# Substitutions in a minibinder against a Mucilaginibacter DUF6438 protein

The starting design was a 91-residue minibinder that laid its sheet against loops of the target, a DUF6438 domain-containing protein from Mucilaginibacter.

Target sequence, possibly a single domain: MKYCLMFFTTLIFLAACDKQSRRNNEITKIEIATTGCFGFCQPTVVSVDSSLTYRYWGEKPYFLSSTDSGKNKKLIGYYSAKISQAYWDTLNMKLENINYKRLDTMYNYTVDDESLEVFIHYGHEVKRIRAQSGSLPNGVGEAFYYIIKSYKVVKPAPTKDTFIFESKLKPFPGSDVRDIRFPPPTKKEKED

Starting design: MKITKEEIRRRLEEQVRRADELEKRGSESGPVIFRFPDGKRSIAVNVEDGRFLMAVRYIEDGKVYRYDPRSFKSIDELVDYIFEYYGELLE

The sheet covered the target's aromatic F38, F40, Y62 and F63, while binder R18 and R35 paired with target D113 and D112, respectively. The loop after helix 1 lay against target Y145 and K149, and helix 2 met target P184 and P185. All structures and binding outcomes here were computed, and none was tested by experiment. Each mutant was made from the template, meaning the best design so far, and compared with it.

## R25→Q, P31→N and Y65→W

The predicted effect of R25→Q, P31→N and Y65→W on binding was unfavorable. Binder R25 had touched target N138 and E142, and P31 had rested on target F38 and D112; Y65 had no steady partner. The mutant could not be placed reliably, so its contacts offered no explanation.

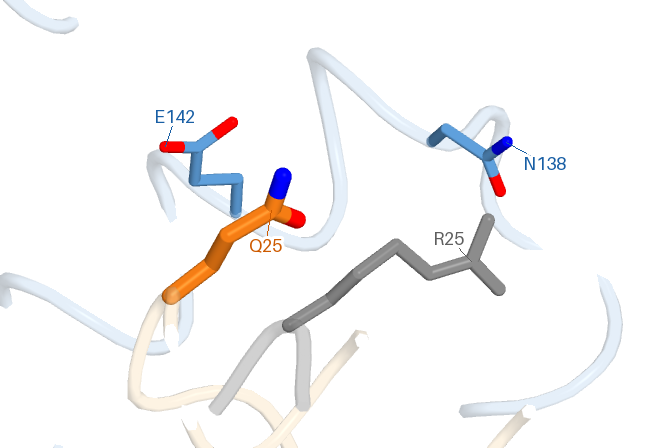
R25→Q near target N138 and E142, with the old side chain gray, the new one orange and target residues blue. In every panel, a dashed line is a polar contact in that particular model; the text counts only contacts that most of the models share.

## R51→Y, L53→M and D68→M

Modeling suggested that, upon R51→Y, L53→M and D68→M, the binder lost affinity. In strand 3, R51 and L53 had shared target F40, with L53 also reaching target F63, while loop residue D68 had hydrogen-bonded to the backbone of target F182. No trustworthy pose emerged, and no single substitution could be blamed.

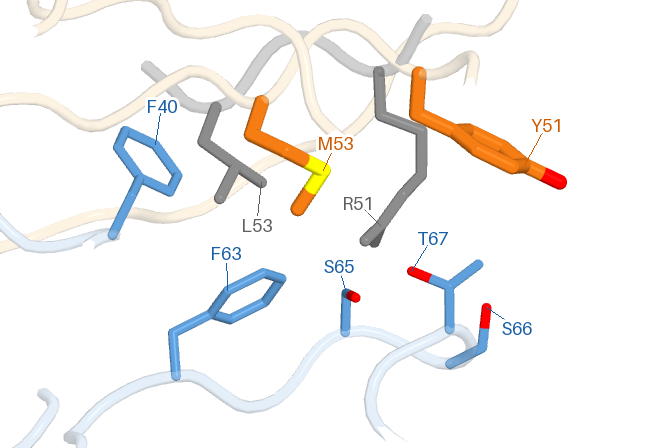
L53→M and R51→Y beside target F40, F63 and S65 to T67.

## S27→W and Y58→F

S27→W with Y58→F was predicted to be binding-neutral, and the template stayed. The loop serine had touched only target Y145; tryptophan added target L136, N138 and G141, and binder F58 settled on target F182. However, the pose shifted and other contacts with target F63 and F182 disappeared, perhaps cancelling the gains.

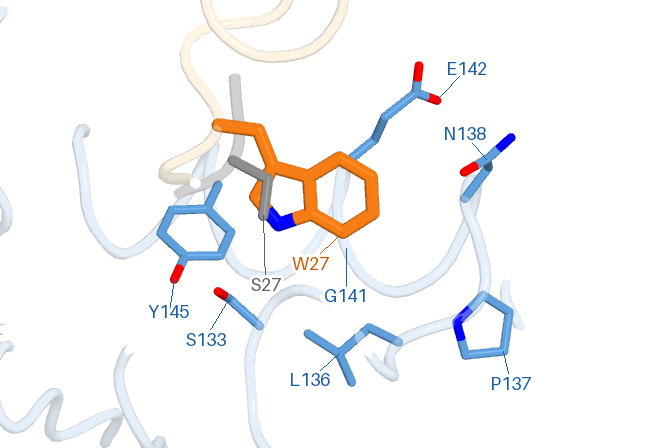
S27→W among target L136, N138, G141 and Y145.

## V32→R

With V32→R introduced, the computed verdict for binding was a large improvement, and this mutant became the template. Neither side chain at this strand 1 position touched the target steadily, so direct contacts did not explain it. The effect may have been indirect: in strand 4, V64, Y65 and R66 picked up target P173, I180 and Y62, respectively, although binder R66 and D68 stopped packing against target F182.

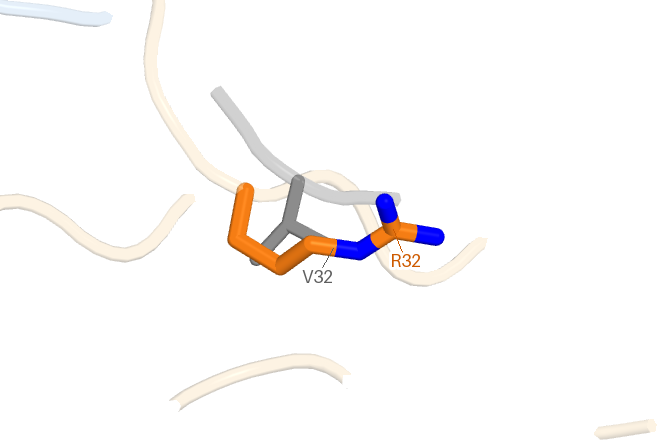
V32→R, with no target residue close enough to be drawn.

## T4→S, D20→R and E28→M

T4→S, D20→R and E28→M gave what was predicted to be a far poorer binder than the template. Only E28 had engaged the target steadily, bonding through its backbone to target S133, lying against Y145 and pairing with K149. Methionine cannot make that salt bridge, a plausible cause, but three substitutions and no reliable pose left the matter open.

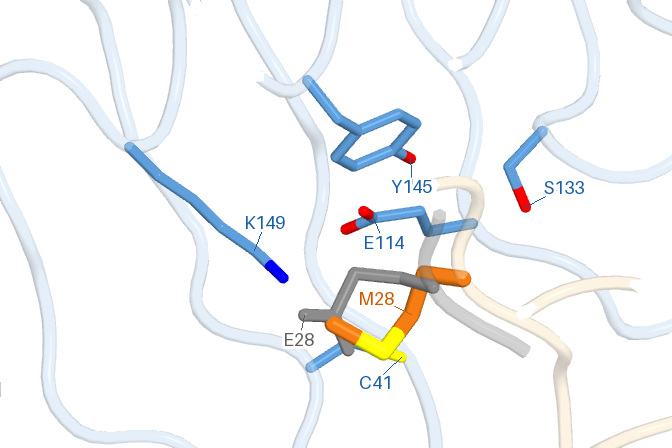
E28→M near target C41, E114, S133, Y145 and K149.

## R25→N, E48→N and D49→Y

The modeled effect of R25→N, E48→N and D49→Y on binding was strongly unfavorable. In strand 2, E48 had hydrogen-bonded to target S65 and S66, and its neighbor D49 had grazed target T67. Binder R25 had leaned on target N138 and E142. The shorter asparagines may have fallen short of these partners, though the complex was too uncertain to tell.

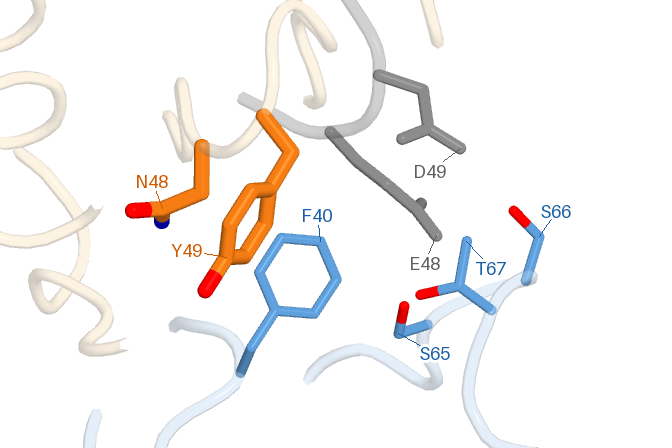
E48→N and D49→Y, laid onto the template's pose, near target F40, S65, S66 and T67.

## A55→R

Upon A55→R, the models suggested, the binder lost affinity. This strand 3 alanine had sat against target F63. Arginine kept that contact, packed against target F38 and bonded to its backbone, but binder N46 lost its own bond to that backbone, and binder V64 left target P173. A long, charged side chain probably crowded this aromatic patch.

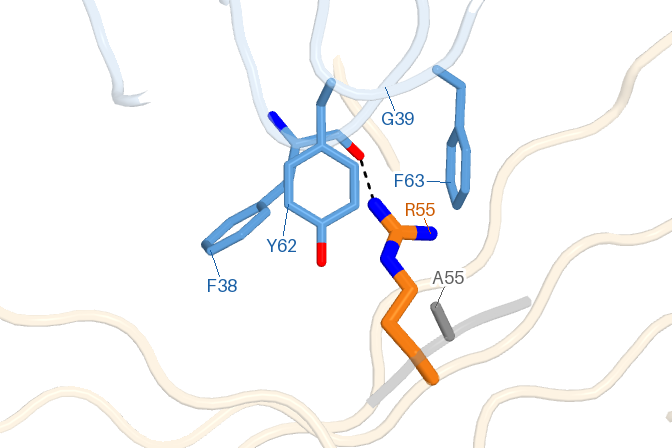
A55→R beside target F38, G39, Y62 and F63.

## S27→M and Y67→L

S27→M with Y67→L was a predicted gain for binding, and both were carried forward. Methionine extended the loop's contact from target Y145 to L136 and G141. In strand 4, leucine kept target F182 but gave up I180, and elsewhere binder R25 gained a salt bridge to target E142. Flexible methionine may have suited the target helix better than the earlier tryptophan, but neither was tested alone.

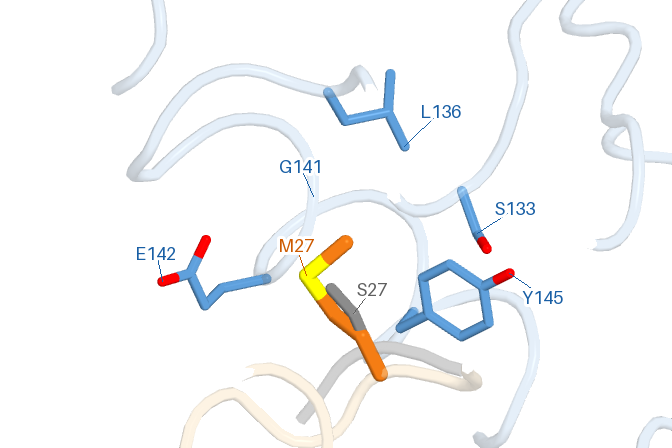
S27→M against target L136, G141, E142 and Y145.

## I33→F

When I33→F was introduced, the predicted verdict for binding was no change, so isoleucine stayed. Both side chains reached from strand 1 to target D112, whose carboxylate presumably offered little to a larger hydrophobic ring.

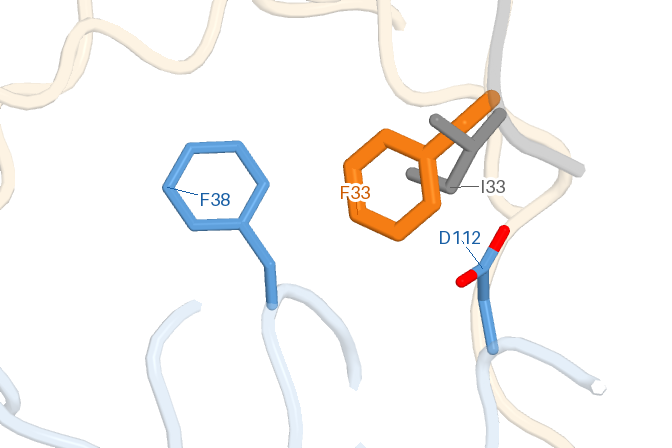
I33→F near target F38 and D112.

## L22→F, L53→I and S71→I

The mutant with L22→F, L53→I and S71→I was expected to bind better than the template, and replaced it. In helix 1, phenylalanine settled on target G134, which leucine had only brushed; glycine leaves its backbone accessible to a flat ring. Binder I53 covered target F40 and F63, where leucine had by then reached only F40. Position 71 made no steady contact either way, and binder R57 gained a salt bridge to target D112. The credit could not be divided among the three.

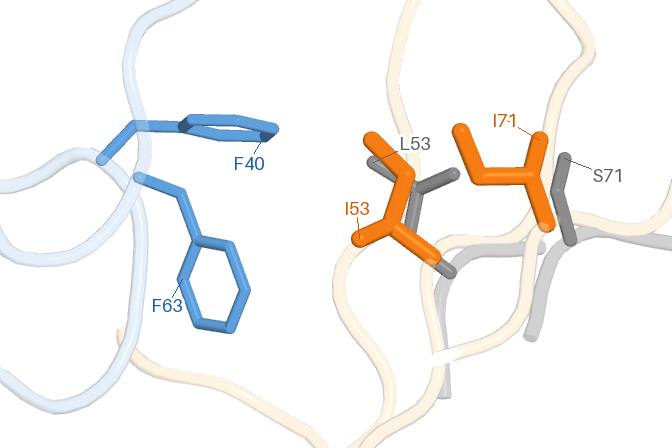
L53→I and S71→I, shown with target F40 and F63.

## E28→D, V64→E and L67→Y

The computed effect of E28→D, V64→E and L67→Y on binding was unfavorable. Binder V64 had nestled among target F38, Y62, F172 and P173, whereas glutamate merely skimmed F172. Binder D28 kept the bridge to target K149 but sat near the like charge of target E114. Tyrosine at 67 held target F182 and traded I180 for P183. Lost hydrophobic packing and charge repulsion were both plausible costs.

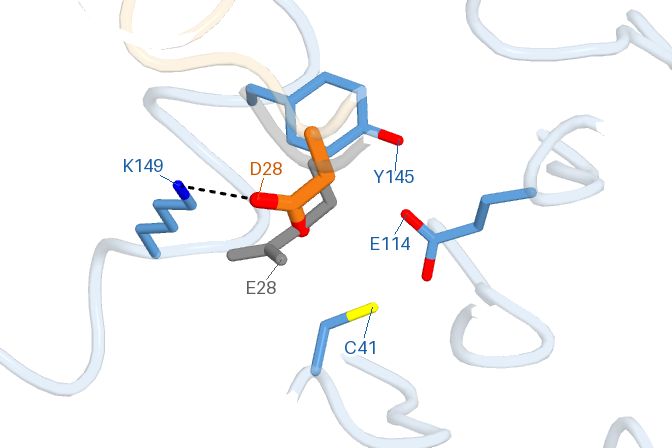
E28→D among target C41, E114, Y145 and K149.

## F22→N, M27→L and V56→Y

Modeling indicated that, with F22→N, M27→L and V56→Y, the binder lost affinity. Asparagine let go of target G134, and leucine kept target G141 and Y145 but missed E142. In strand 3, tyrosine reached target F182 and P185, where valine had only grazed target F38. That addition apparently did not offset the losses, which included a hydrogen bond from binder E48 to target S66.

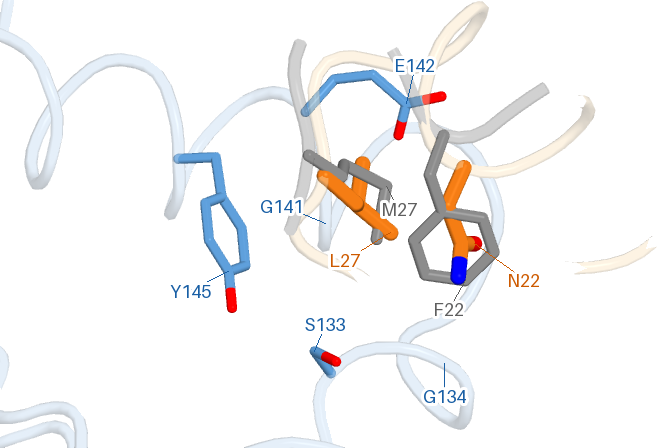
M27→L and F22→N near target G134, G141, E142 and Y145.

## R51→E

R51→E was a predicted loss for binding. The strand 3 arginine had made only glancing contact with target S66, and glutamate found no steady partner. Nearby, binder E48 lost its packing against target S65 and its bond to the S66 backbone. A second negative charge may have unsettled that glutamate.

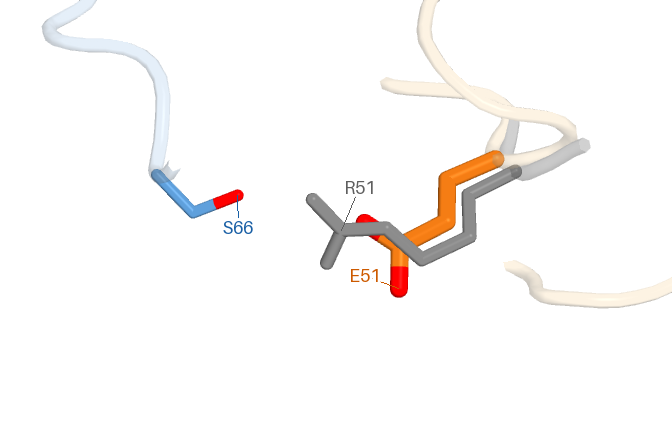
R51→E near target S66.

## E28→H

Once E28→H was introduced, the modeled verdict for binding was impairment. Histidine stayed against target Y145 and K149 and hydrogen-bonded to target E114, but the K149 salt bridge was gone, as was the one between binder R57 and target D112. The new hydrogen bond seemed a poor exchange for those charge pairs.

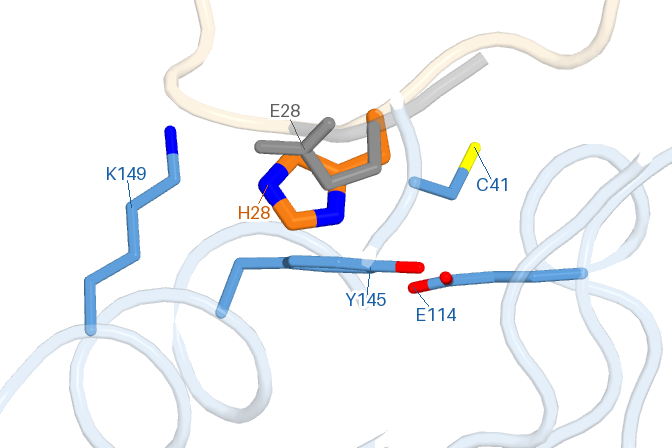
E28→H among target C41, E114, Y145 and K149.

## R18→L

R18→L made a binder that was, by prediction, likely poorer than the template. From helix 1, arginine had formed a salt bridge with target D113; the shorter, uncharged leucine held no steady contact. Binder R57 also lost its bridge to target D112, suggesting that this acidic loop was left short of positive partners.

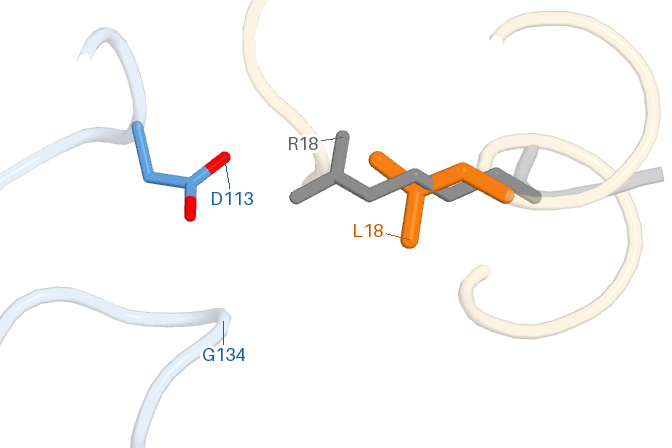
R18→L near target D113 and G134.

## L22→F, S27→M, V32→R, L53→I, Y67→L and S71→I together

The best design carried these six substitutions and was predicted to bind far better than the start, with a confidently modeled interface. Only V32→R had been tested alone.

Final design: MKITKEEIRRRLEEQVRRADEFEKRGMESGPRIFRFPDGKRSIAVNVEDGRFIMAVRYIEDGKVYRLDPRIFKSIDELVDYIFEYYGELLE

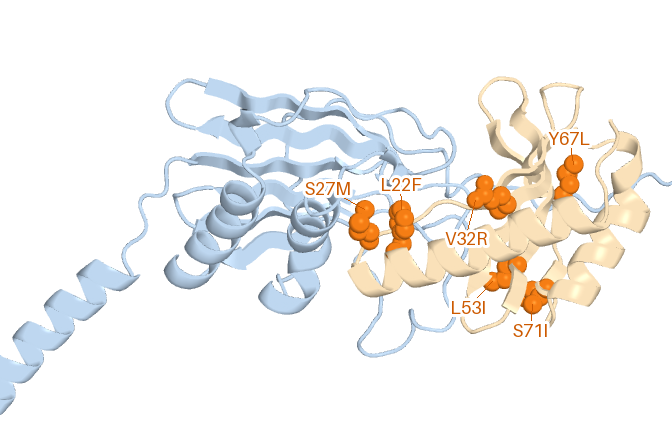
The final complex, with the target pale blue, the binder pale orange and side chains that differ from the start as orange spheres.

The predictions favored matching the target's charges: binder R18, R35 and R57 against target D112 and D113, binder R25 against target E142, and glutamate at 28 against target K149. They also favored keeping the hydrogen bonds from binder N46 to the target F38 backbone and from binder E48 to target S65 and S66. Arginine was preferred at 32 and 51, despite little direct contact.

Over the target's aromatic loops, the favored design used compact nonpolar side chains: P31, I53, A55 and V64. It placed a ring at 22, methionine at 27 and leucine at 67, though the evidence for these came from combined substitutions. Binder R66 bonded along target R178 to I180, and the helix 2 tyrosines covered target P184 and P185. The models argued against removing the charge at 18 or 28, putting an acid at 51 or arginine at 55, and, less certainly, making 22 or 64 polar. Extra contacts at one position did not reliably raise predicted affinity when others were lost.